Single mutations in a nanobody designed against a DUF1573 domain

The target was a DUF1573 domain-containing protein from Reichenbachiella.

Target sequence: MKNVILALGLIVALSAFHMTKENSFVWAKTLHNYGQIKQGVPVSTSFDFVNDGDVPLLILSAKASCGCTVADYTKGEIKPGEKGHVRTTYNAAKTGSFQKSITVQPSVGAPVQLMIKGEVIQ

Starting nanobody, numbered sequentially along the chain: QVKLQESGGGLVQPGESLTLSCAVSVRGSTILFMGWYRQAPGKQREMVASIRSGGTAYYLDSVKGRFTVSRDNTKNTVKLQMNSLKPEDTAIYYCNAIVRRGDDLNQYWGQGTQVTVSS

Predicted structure:
Amino acid sequence: MKNVILALGLIVALSAFHMTKENSFVWAKTLHNYGQIKQGVPVSTSFDFVNDGDVPLLILSAKASCGCTVADYTKGEIKPGEKGHVRTTYNAAKTGSFQKSITVQPSVGAPVQLMIKGEVIQ
Amino acid sequence: QVKLQESGGGLVQPGESLTLSCAVSVRGSTILFMGWYRQAPGKQREMVASIRSGGTAYYLDSVKGRFTVSRDNTKNTVKLQMNSLKPEDTAIYYCNAIVRRGDDLNQYWGQGTQVTVSS
């Protein structure tokens, strides 16, 4: 019993040393402030990242919190050390302050929240 | 400015080895990843190997066990040791660096160096 417990403990410890880094985005920014922008003139920004994980990943979706924002993203497999992006376009149709989110769902790991903000003026 | 200079390409026979080298000239910026891509005639450019500053590397499956990427953070150089070369490895090889600059992650490319493995 005692030797079996020690053997199992050793196997678990060795397995922990082989753990991989499954999902790790390194983003240049996760918030973009447009400042003051003109009503009716769409604005765009790119949220660039590199895959700092140990496995290839896909972006499954990039969903904006409103229809006033559209998101486009790198299609296909993004290998460790490859750059990808999520490009957003905000239509600037409604005046006033805004803050909108984009939820990025990767193939592995937790969703990522990106944010845009600013103020639409006439 | 960021400049990448490749060297070490050439013509070899199957089974032979080559070492590619690339010096990255960058001012006041962090190089997150360095690596190598290749493009064969009529094909899309593909990543061959990448290496982060901490030394962990990733390889294309078809080159694992034959190619080794390494970097020297003091000289900002990346090398690709290519062993057991095959005709399928014939391509233009491009040095690549991903550099953080403020709110941007910029990807820079070398001019490319030809590797030809004759049949």
């Amino acid at each position: 019993m005692k030797n079996v417990i020690l053997a199992l403990g050793l196997i678990v410890a060795l397995s922990a040393f082989h753990m991989t880094k499954e999902n790790s985005f390194v983003w240049a920014k996760t918030l973009h402030n447009y400042g003051q922008i003109k009503q009716g003139v769409p604005v765009s920004t790119s949220f660039d990242f590199v895959n700092d994980g140990d496995v290839p990943l896909l972006i499954l979706s990039a969903k904006a919190s409103c229809g006033c924002t559209v998101a486009d993203y790198t299609k296909g497999e993004i290998k460790p050390g490859e750059k990808g992006h999520v490009r957003t376009t905000y239509n600037a149709a409604k005046t006033g302050s805004f803050q909108k989110s984009i939820t990025v769902q990767p193939s592995v790991g937790a969703p990522v929240q990106l944010m845009i903000k600013g103020e639409v003026i006439q | 400015q960021v400049k990448l200079q490749e060297s070490g390409g050439g013509l070899v026979q199957p089974g032979e080895s080559l070492t590619l080298s690339c010096a990255v000239s960058v001012r006041g910026s962090t190089i997150l990843f360095m690596g190598w891509y290749r493009q064969a005639p009529g094909k899309q450019r593909e990543m061959v190997a990448s290496i982060r500053s901490g030394g962990t590397a990733y390889y294309l499956d078809s080159v694992k066990g034959r190619f080794t990427v390494s970097r020297d953070n003091t000289k900002n150089t990346v090398k690709l040791q290519m062993n057991s070369l095959k005709p399928e490895d014939t391509a233009i090889y491009y040095c690549n660096a991903i550099v953080r600059r403020g709110d941007d992650l910029n990807q820079y490319w070398g001019q490319g160096t030809q590797v030809t493995v004759s049949s």

All structures and binding outcomes described here are computational predictions, and none was measured.

1. L105F, in the binder's CDR3, made predicted binding much stronger than in the starting design. The leucine had rested against target A28, D48, F49 and V50, with a backbone hydrogen bond to K83. Phenylalanine kept these contacts, reached target V26 and W27, and added a backbone hydrogen bond to D48, suggesting that the larger ring filled this mostly nonpolar patch better. Elsewhere, binder R100 settled against target A28, binder R52 lost its salt bridge to target D54, and binder D104 came near the like-charged target D48. This variant became the working design.

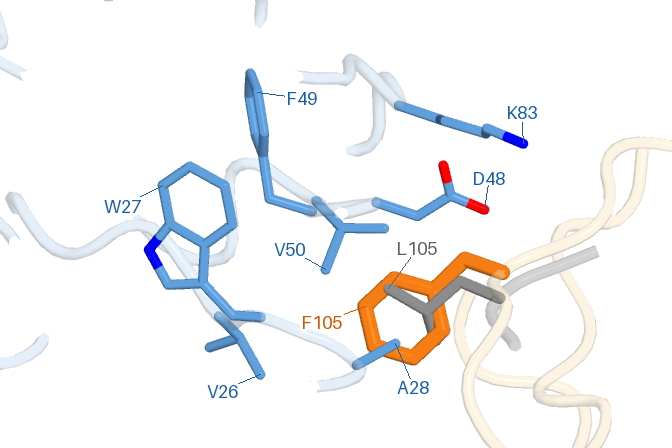
L105F beside target V26, W27, A28, D48, F49, V50 and K83, with the old side chain gray, the new one orange and target residues blue. Dashes in these pictures mark polar contacts in a single prediction; the text counts only contacts that most of the models share.

2. Y58N, in CDR2, was predicted to destabilize the complex severely and was discarded. The tyrosine had lain against K79 and P80 in a target loop, whereas the asparagine variant could not be placed reliably on the target. A short amide probably could not replace the broad surface that a ring offers to proline and to the lysine's hydrocarbon stem.

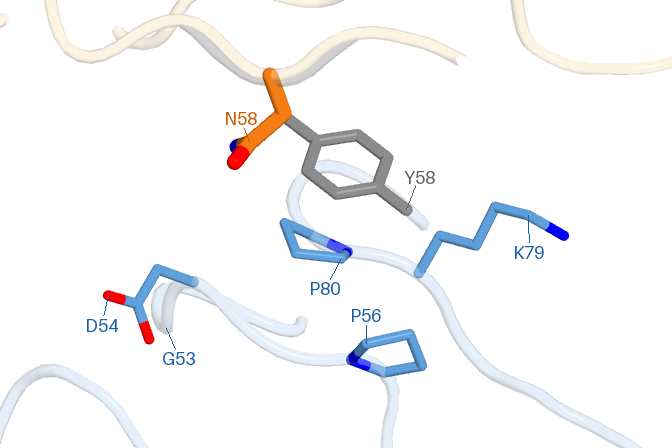
Y58N laid onto the earlier design's pose, near target P56, K79 and P80.

3. With Y58R, predicted binding was also far weaker, and the tyrosine stayed. No dependable binding arrangement emerged. Arginine is long but flexible and charged, so it may have covered target P80 poorly while bringing a positive charge toward target K79.

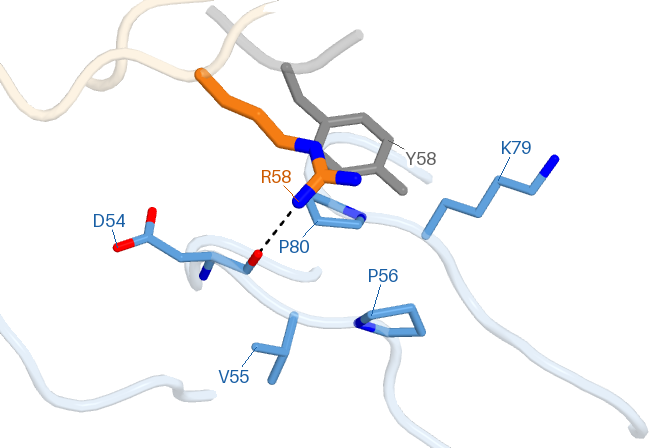
Y58R with target D54, P56, K79 and P80.

4. F33E, in CDR1, was expected to hurt binding greatly and was not kept. The phenylalanine had contacted target V50, D52 and G81, and with glutamate the model gave no trustworthy complex. A carboxylate would be poorly suited to a site beside nonpolar V50 and acidic D52.

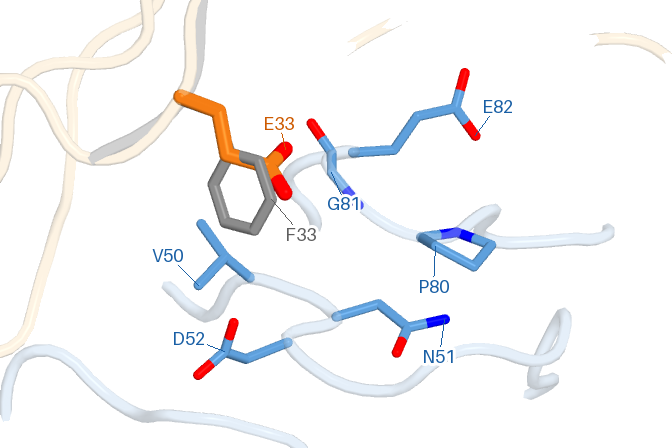
F33E laid onto the earlier design's pose, near target V50, D52 and G81.

5. D104Y, in CDR3, was predicted to stabilize the complex. The aspartate had sat close to target D48, where the negative charges would repel. Tyrosine removed that pairing, hydrogen-bonded to target K29 and T45, and lay against K29, S46 and D48. Either the relief of repulsion or the new contacts could have accounted for the gain. The mutation joined L105F in the working design.

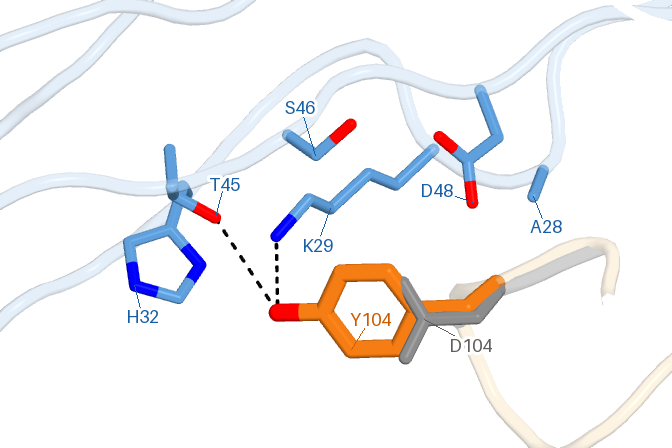
D104Y with target K29, T45, S46 and D48.

6. F105V left predicted binding much weaker and was rejected. The phenylalanine had spanned target V26, W27, A28, D48, F49, V50 and K83. In the variant, the nanobody docked differently, with the valine against target S107. A short, branched side chain was probably too small to anchor CDR3 at the original patch.

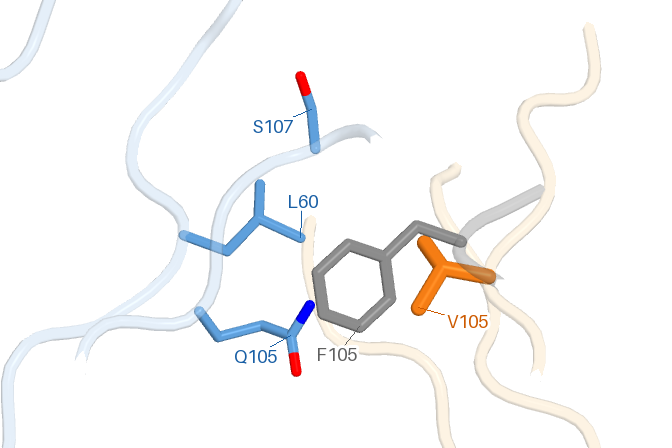
F105V with the old binder laid onto the new pose, near target L60, Q105 and S107.

7. D103Y, in CDR3, was expected to hurt binding, so the aspartate was retained. Both residues lay against target K29, and the larger ring found no additional partner. The contacts alone did not explain the decline, although an acid beside that lysine may have supplied an attraction that tyrosine lacked.

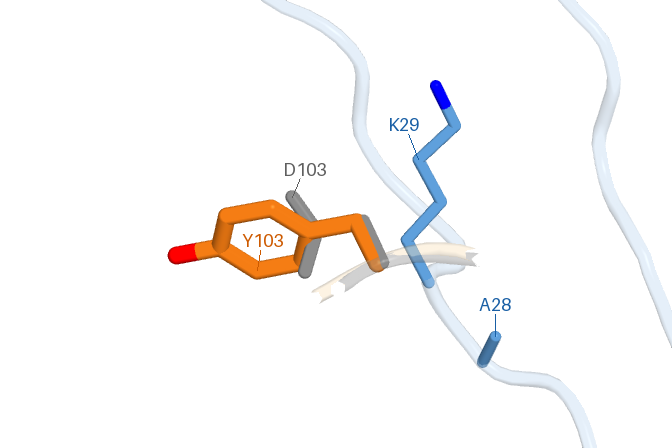
D103Y with target A28 and K29.

8. Y104V left predicted binding essentially unchanged, and the working design kept its tyrosine. Valine gave up the hydrogen bonds to target K29 and T45 and only grazed A28 and D48, while binder D103 gained a salt bridge to target K29. Since such different neutral residues performed alike, the benefit in variant 5 may have come mainly from removing the charge near target D48. The new salt bridge could also have offset the lost contacts.

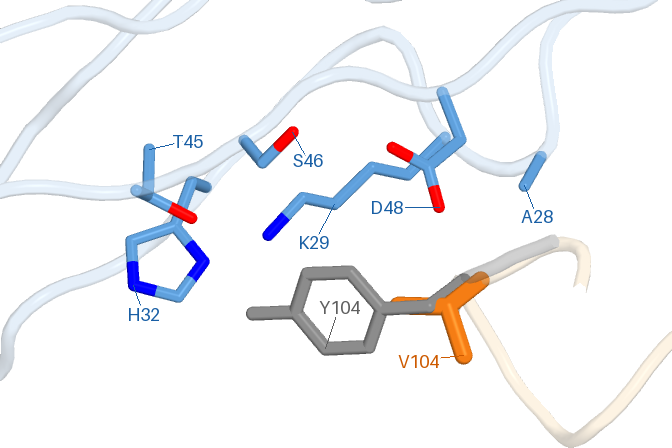
Y104V with target A28, K29, T45, S46 and D48.

9. S50L, in CDR2, was predicted to be strongly destabilizing and was dropped. The serine had hydrogen-bonded to the backbone of target P80, and the leucine variant had no well-defined position on the target. Leucine cannot make that side-chain bond, and its bulk may have crowded a close approach to the target loop.

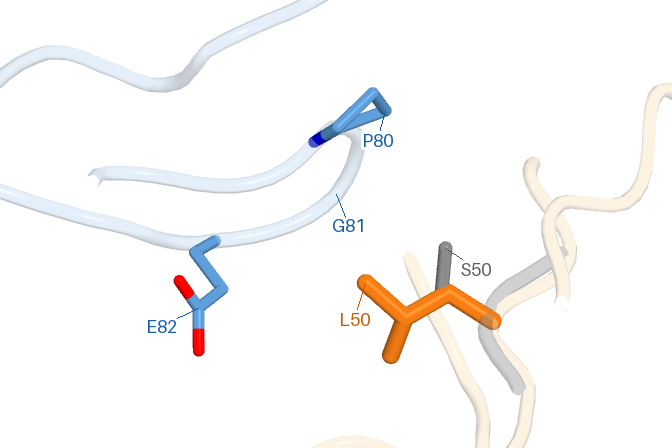
S50L laid onto the earlier design's pose, near target P80, G81 and E82.

10. For I98N, in CDR3, predicted binding fell sharply, and the mutation was not adopted. Isoleucine had nestled against target V50, E82 and K83, but the variant's placement was uncertain. Asparagine, though similar in size, is polar and presumably matched the valine and the hydrocarbon portions of the charged residues poorly.

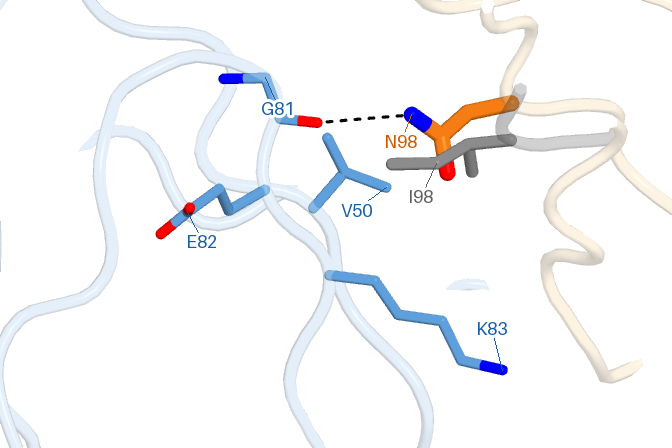
I98N with target V50, E82 and K83.

11. F105Q was expected to hurt binding badly and was set aside. The ring's contacts around target V26, W27, F49 and V50 gave way to an unreliable model of the complex. Glutamine has more reach than valine, but its polar amide was probably a poor substitute on this nonpolar surface.

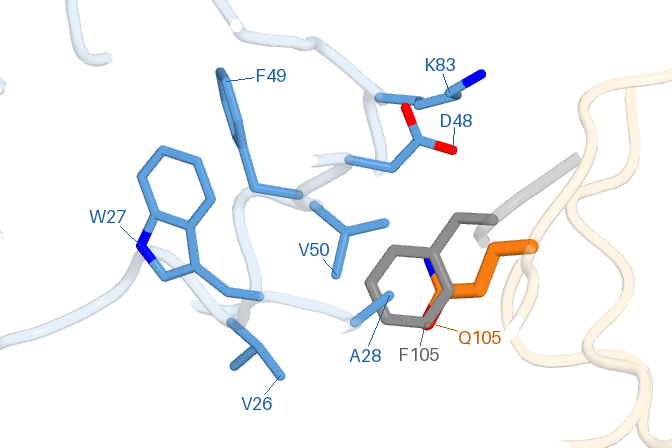
F105Q laid onto the earlier design's pose, near target V26, W27, F49 and V50.

12. Y58P weakened predicted binding and was not carried forward. Proline still touched target P80 but did not contact K79, and binder S50 lost its hydrogen bond to the target P80 backbone. The decline was milder than with asparagine or arginine, suggesting that a nonpolar residue preserved part of the tyrosine's role.

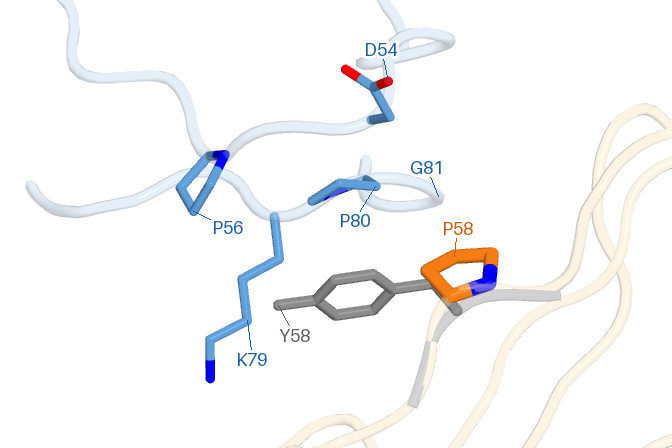
Y58P with target P56, K79, P80 and G81.

13. F33L was predicted to destabilize the complex substantially, leaving the working design as it was. Leucine kept the contacts with target V50 and G81 but not D52. The binder also lost hydrogen bonds from framework Y37 to target E82 and from S50 to the target P80 backbone, along with the contact between its I98 and target E82. The branched side chain may have altered how this whole face sat against target residues 80 to 82.

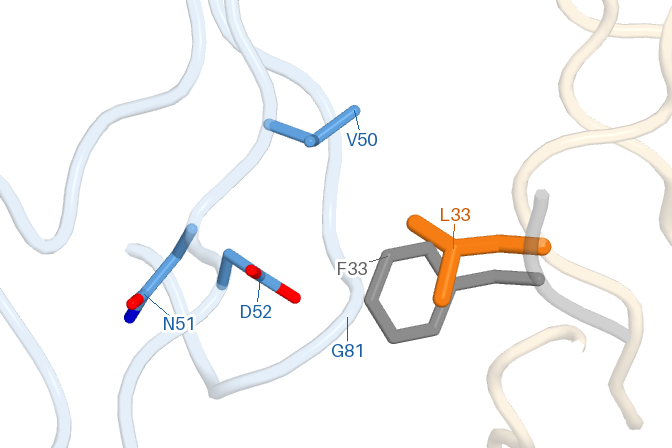
F33L with target V50, N51, D52 and G81.

14. With F105E, predicted binding was much weaker, and the phenylalanine remained. No credible docking arrangement was obtained. Glutamate removed the ring from the patch around target V26 and F49 and would have put a negative charge beside target D48, both plausibly unfavorable.

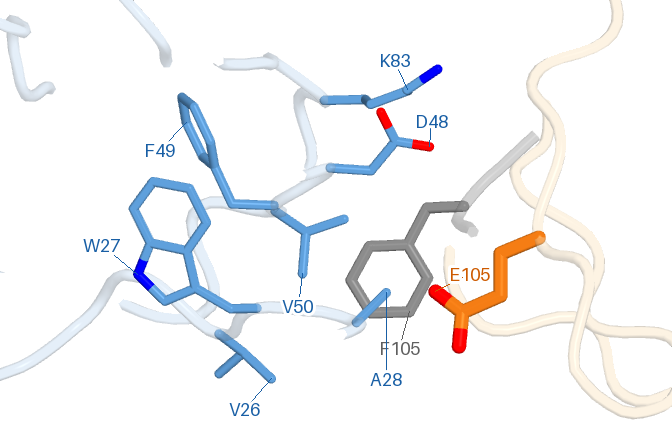
F105E laid onto the earlier design's pose, near target V26, D48, F49 and V50.

15. I98F was expected to hurt binding considerably and was discarded. The isoleucine's fit against target V50, E82 and K83 was not replaced by any reliably modelled interface. Together with I98N, this suggested that the site needed a compact shape as well as nonpolar character, with too little room for a rigid ring.

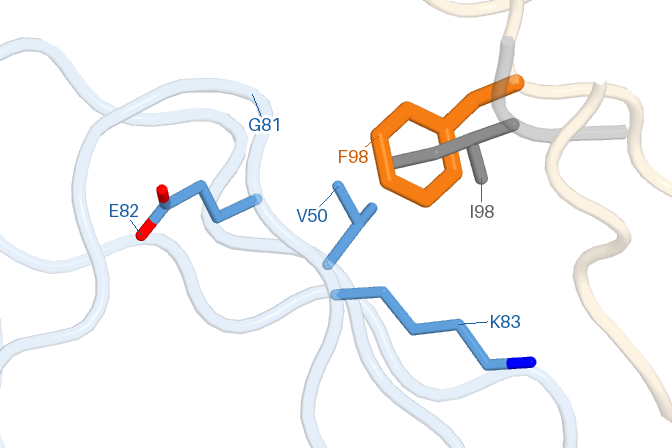
I98F with target V50, G81, E82 and K83.

16. Y58L was predicted to destabilize the complex and was not retained. Like proline, leucine touched target P80 but missed K79, and binder S50 lost its bond to the target backbone. Framework M47 of the binder also lost contact with target K79. The tyrosine ring thus appeared to span the loop in a way that helped neighboring binder residues stay engaged.

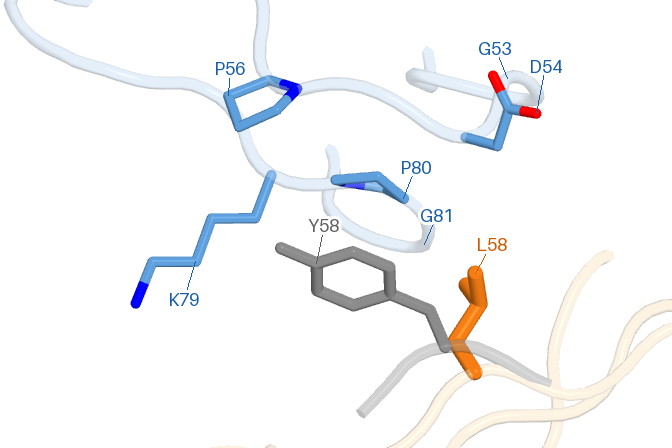
Y58L with target P56, K79, P80 and G81.

17. F105Y made predicted binding far weaker and was rejected. Although only a hydroxyl was added to the ring that had covered target V26, W27, F49 and V50, the complex could no longer be modelled with confidence. The patch may have offered that group neither space nor a hydrogen-bonding partner.

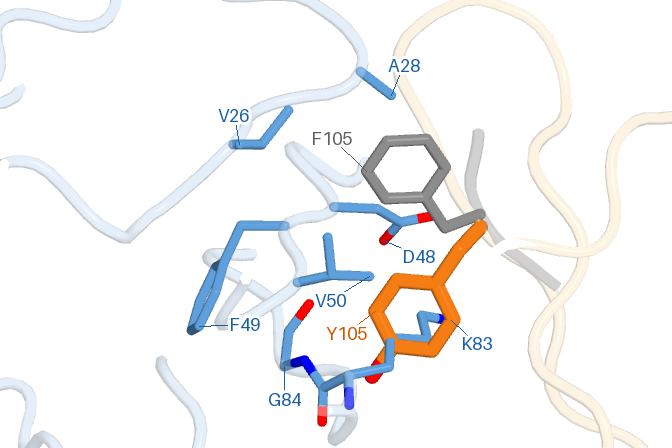
F105Y laid onto the earlier design's pose, near target V26, F49, V50, K83 and G84.

18. F33S was predicted to stabilize the complex greatly. Serine gave up the phenylalanine's contacts with target V50 and D52, stayed against G81 and formed a hydrogen bond to its backbone. Binder Y104 also lost its contact with target D48. Glycine leaves its backbone accessible, and a small, neutral hydroxyl could probably approach it in a way that phenylalanine, leucine and glutamate could not. The mutation was added to the working design.

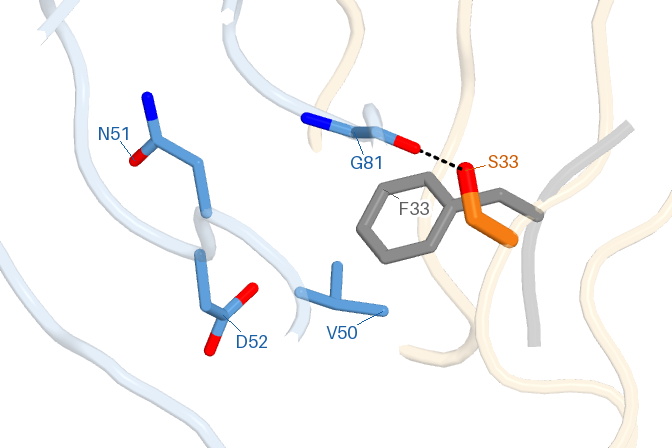
F33S with target V50, N51, D52 and G81.

The best design overall was F33S+D104Y+L105F. Its predicted binding was much stronger than that of the starting nanobody, and its interface was modelled with confidence.

Final sequence: QVKLQESGGGLVQPGESLTLSCAVSVRGSTILSMGWYRQAPGKQREMVASIRSGGTAYYLDSVKGRFTVSRDNTKNTVKLQMNSLKPEDTAIYYCNAIVRRGDYFNQYWGQGTQVTVSS

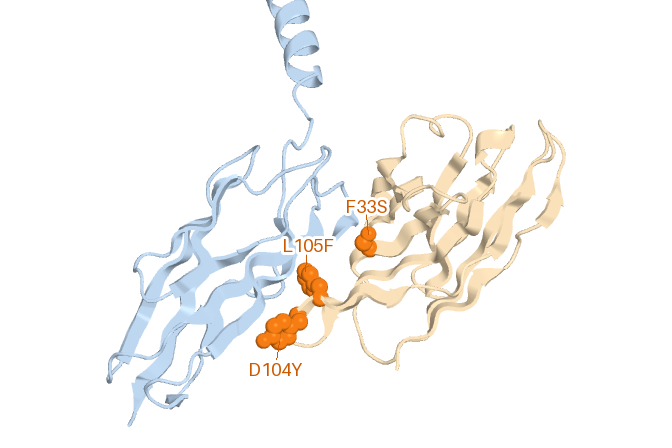
The whole final complex, with the target pale blue, the binder pale orange and the side chains that differ from the start as orange spheres.

For this target, the predictions favored a close nonpolar fit from CDR3. Binder position 105 did best with phenylalanine on the patch formed by target V26, W27, A28, F49 and V50. Leucine, valine, glutamine, glutamate and even tyrosine were all far less favorable. Position 98 favored isoleucine against target V50, E82 and K83 over a polar or aromatic replacement. At position 104, near target D48, either tyrosine or valine served and aspartate was best avoided, whereas aspartate was preferred to tyrosine at position 103, beside target K29.

Along target residues 79 to 81, the predictions favored serines at binder positions 33 and 50, hydrogen-bonded to the backbone of target G81 and P80, respectively. The bulkier residues tried at those positions fared much worse. Position 58 favored tyrosine across target K79 and P80, with proline and leucine less suitable and asparagine and arginine much less so. Binder Y37, M47, R52 and R100 also contacted the target in the final model but were never varied, so their preferences remained untested.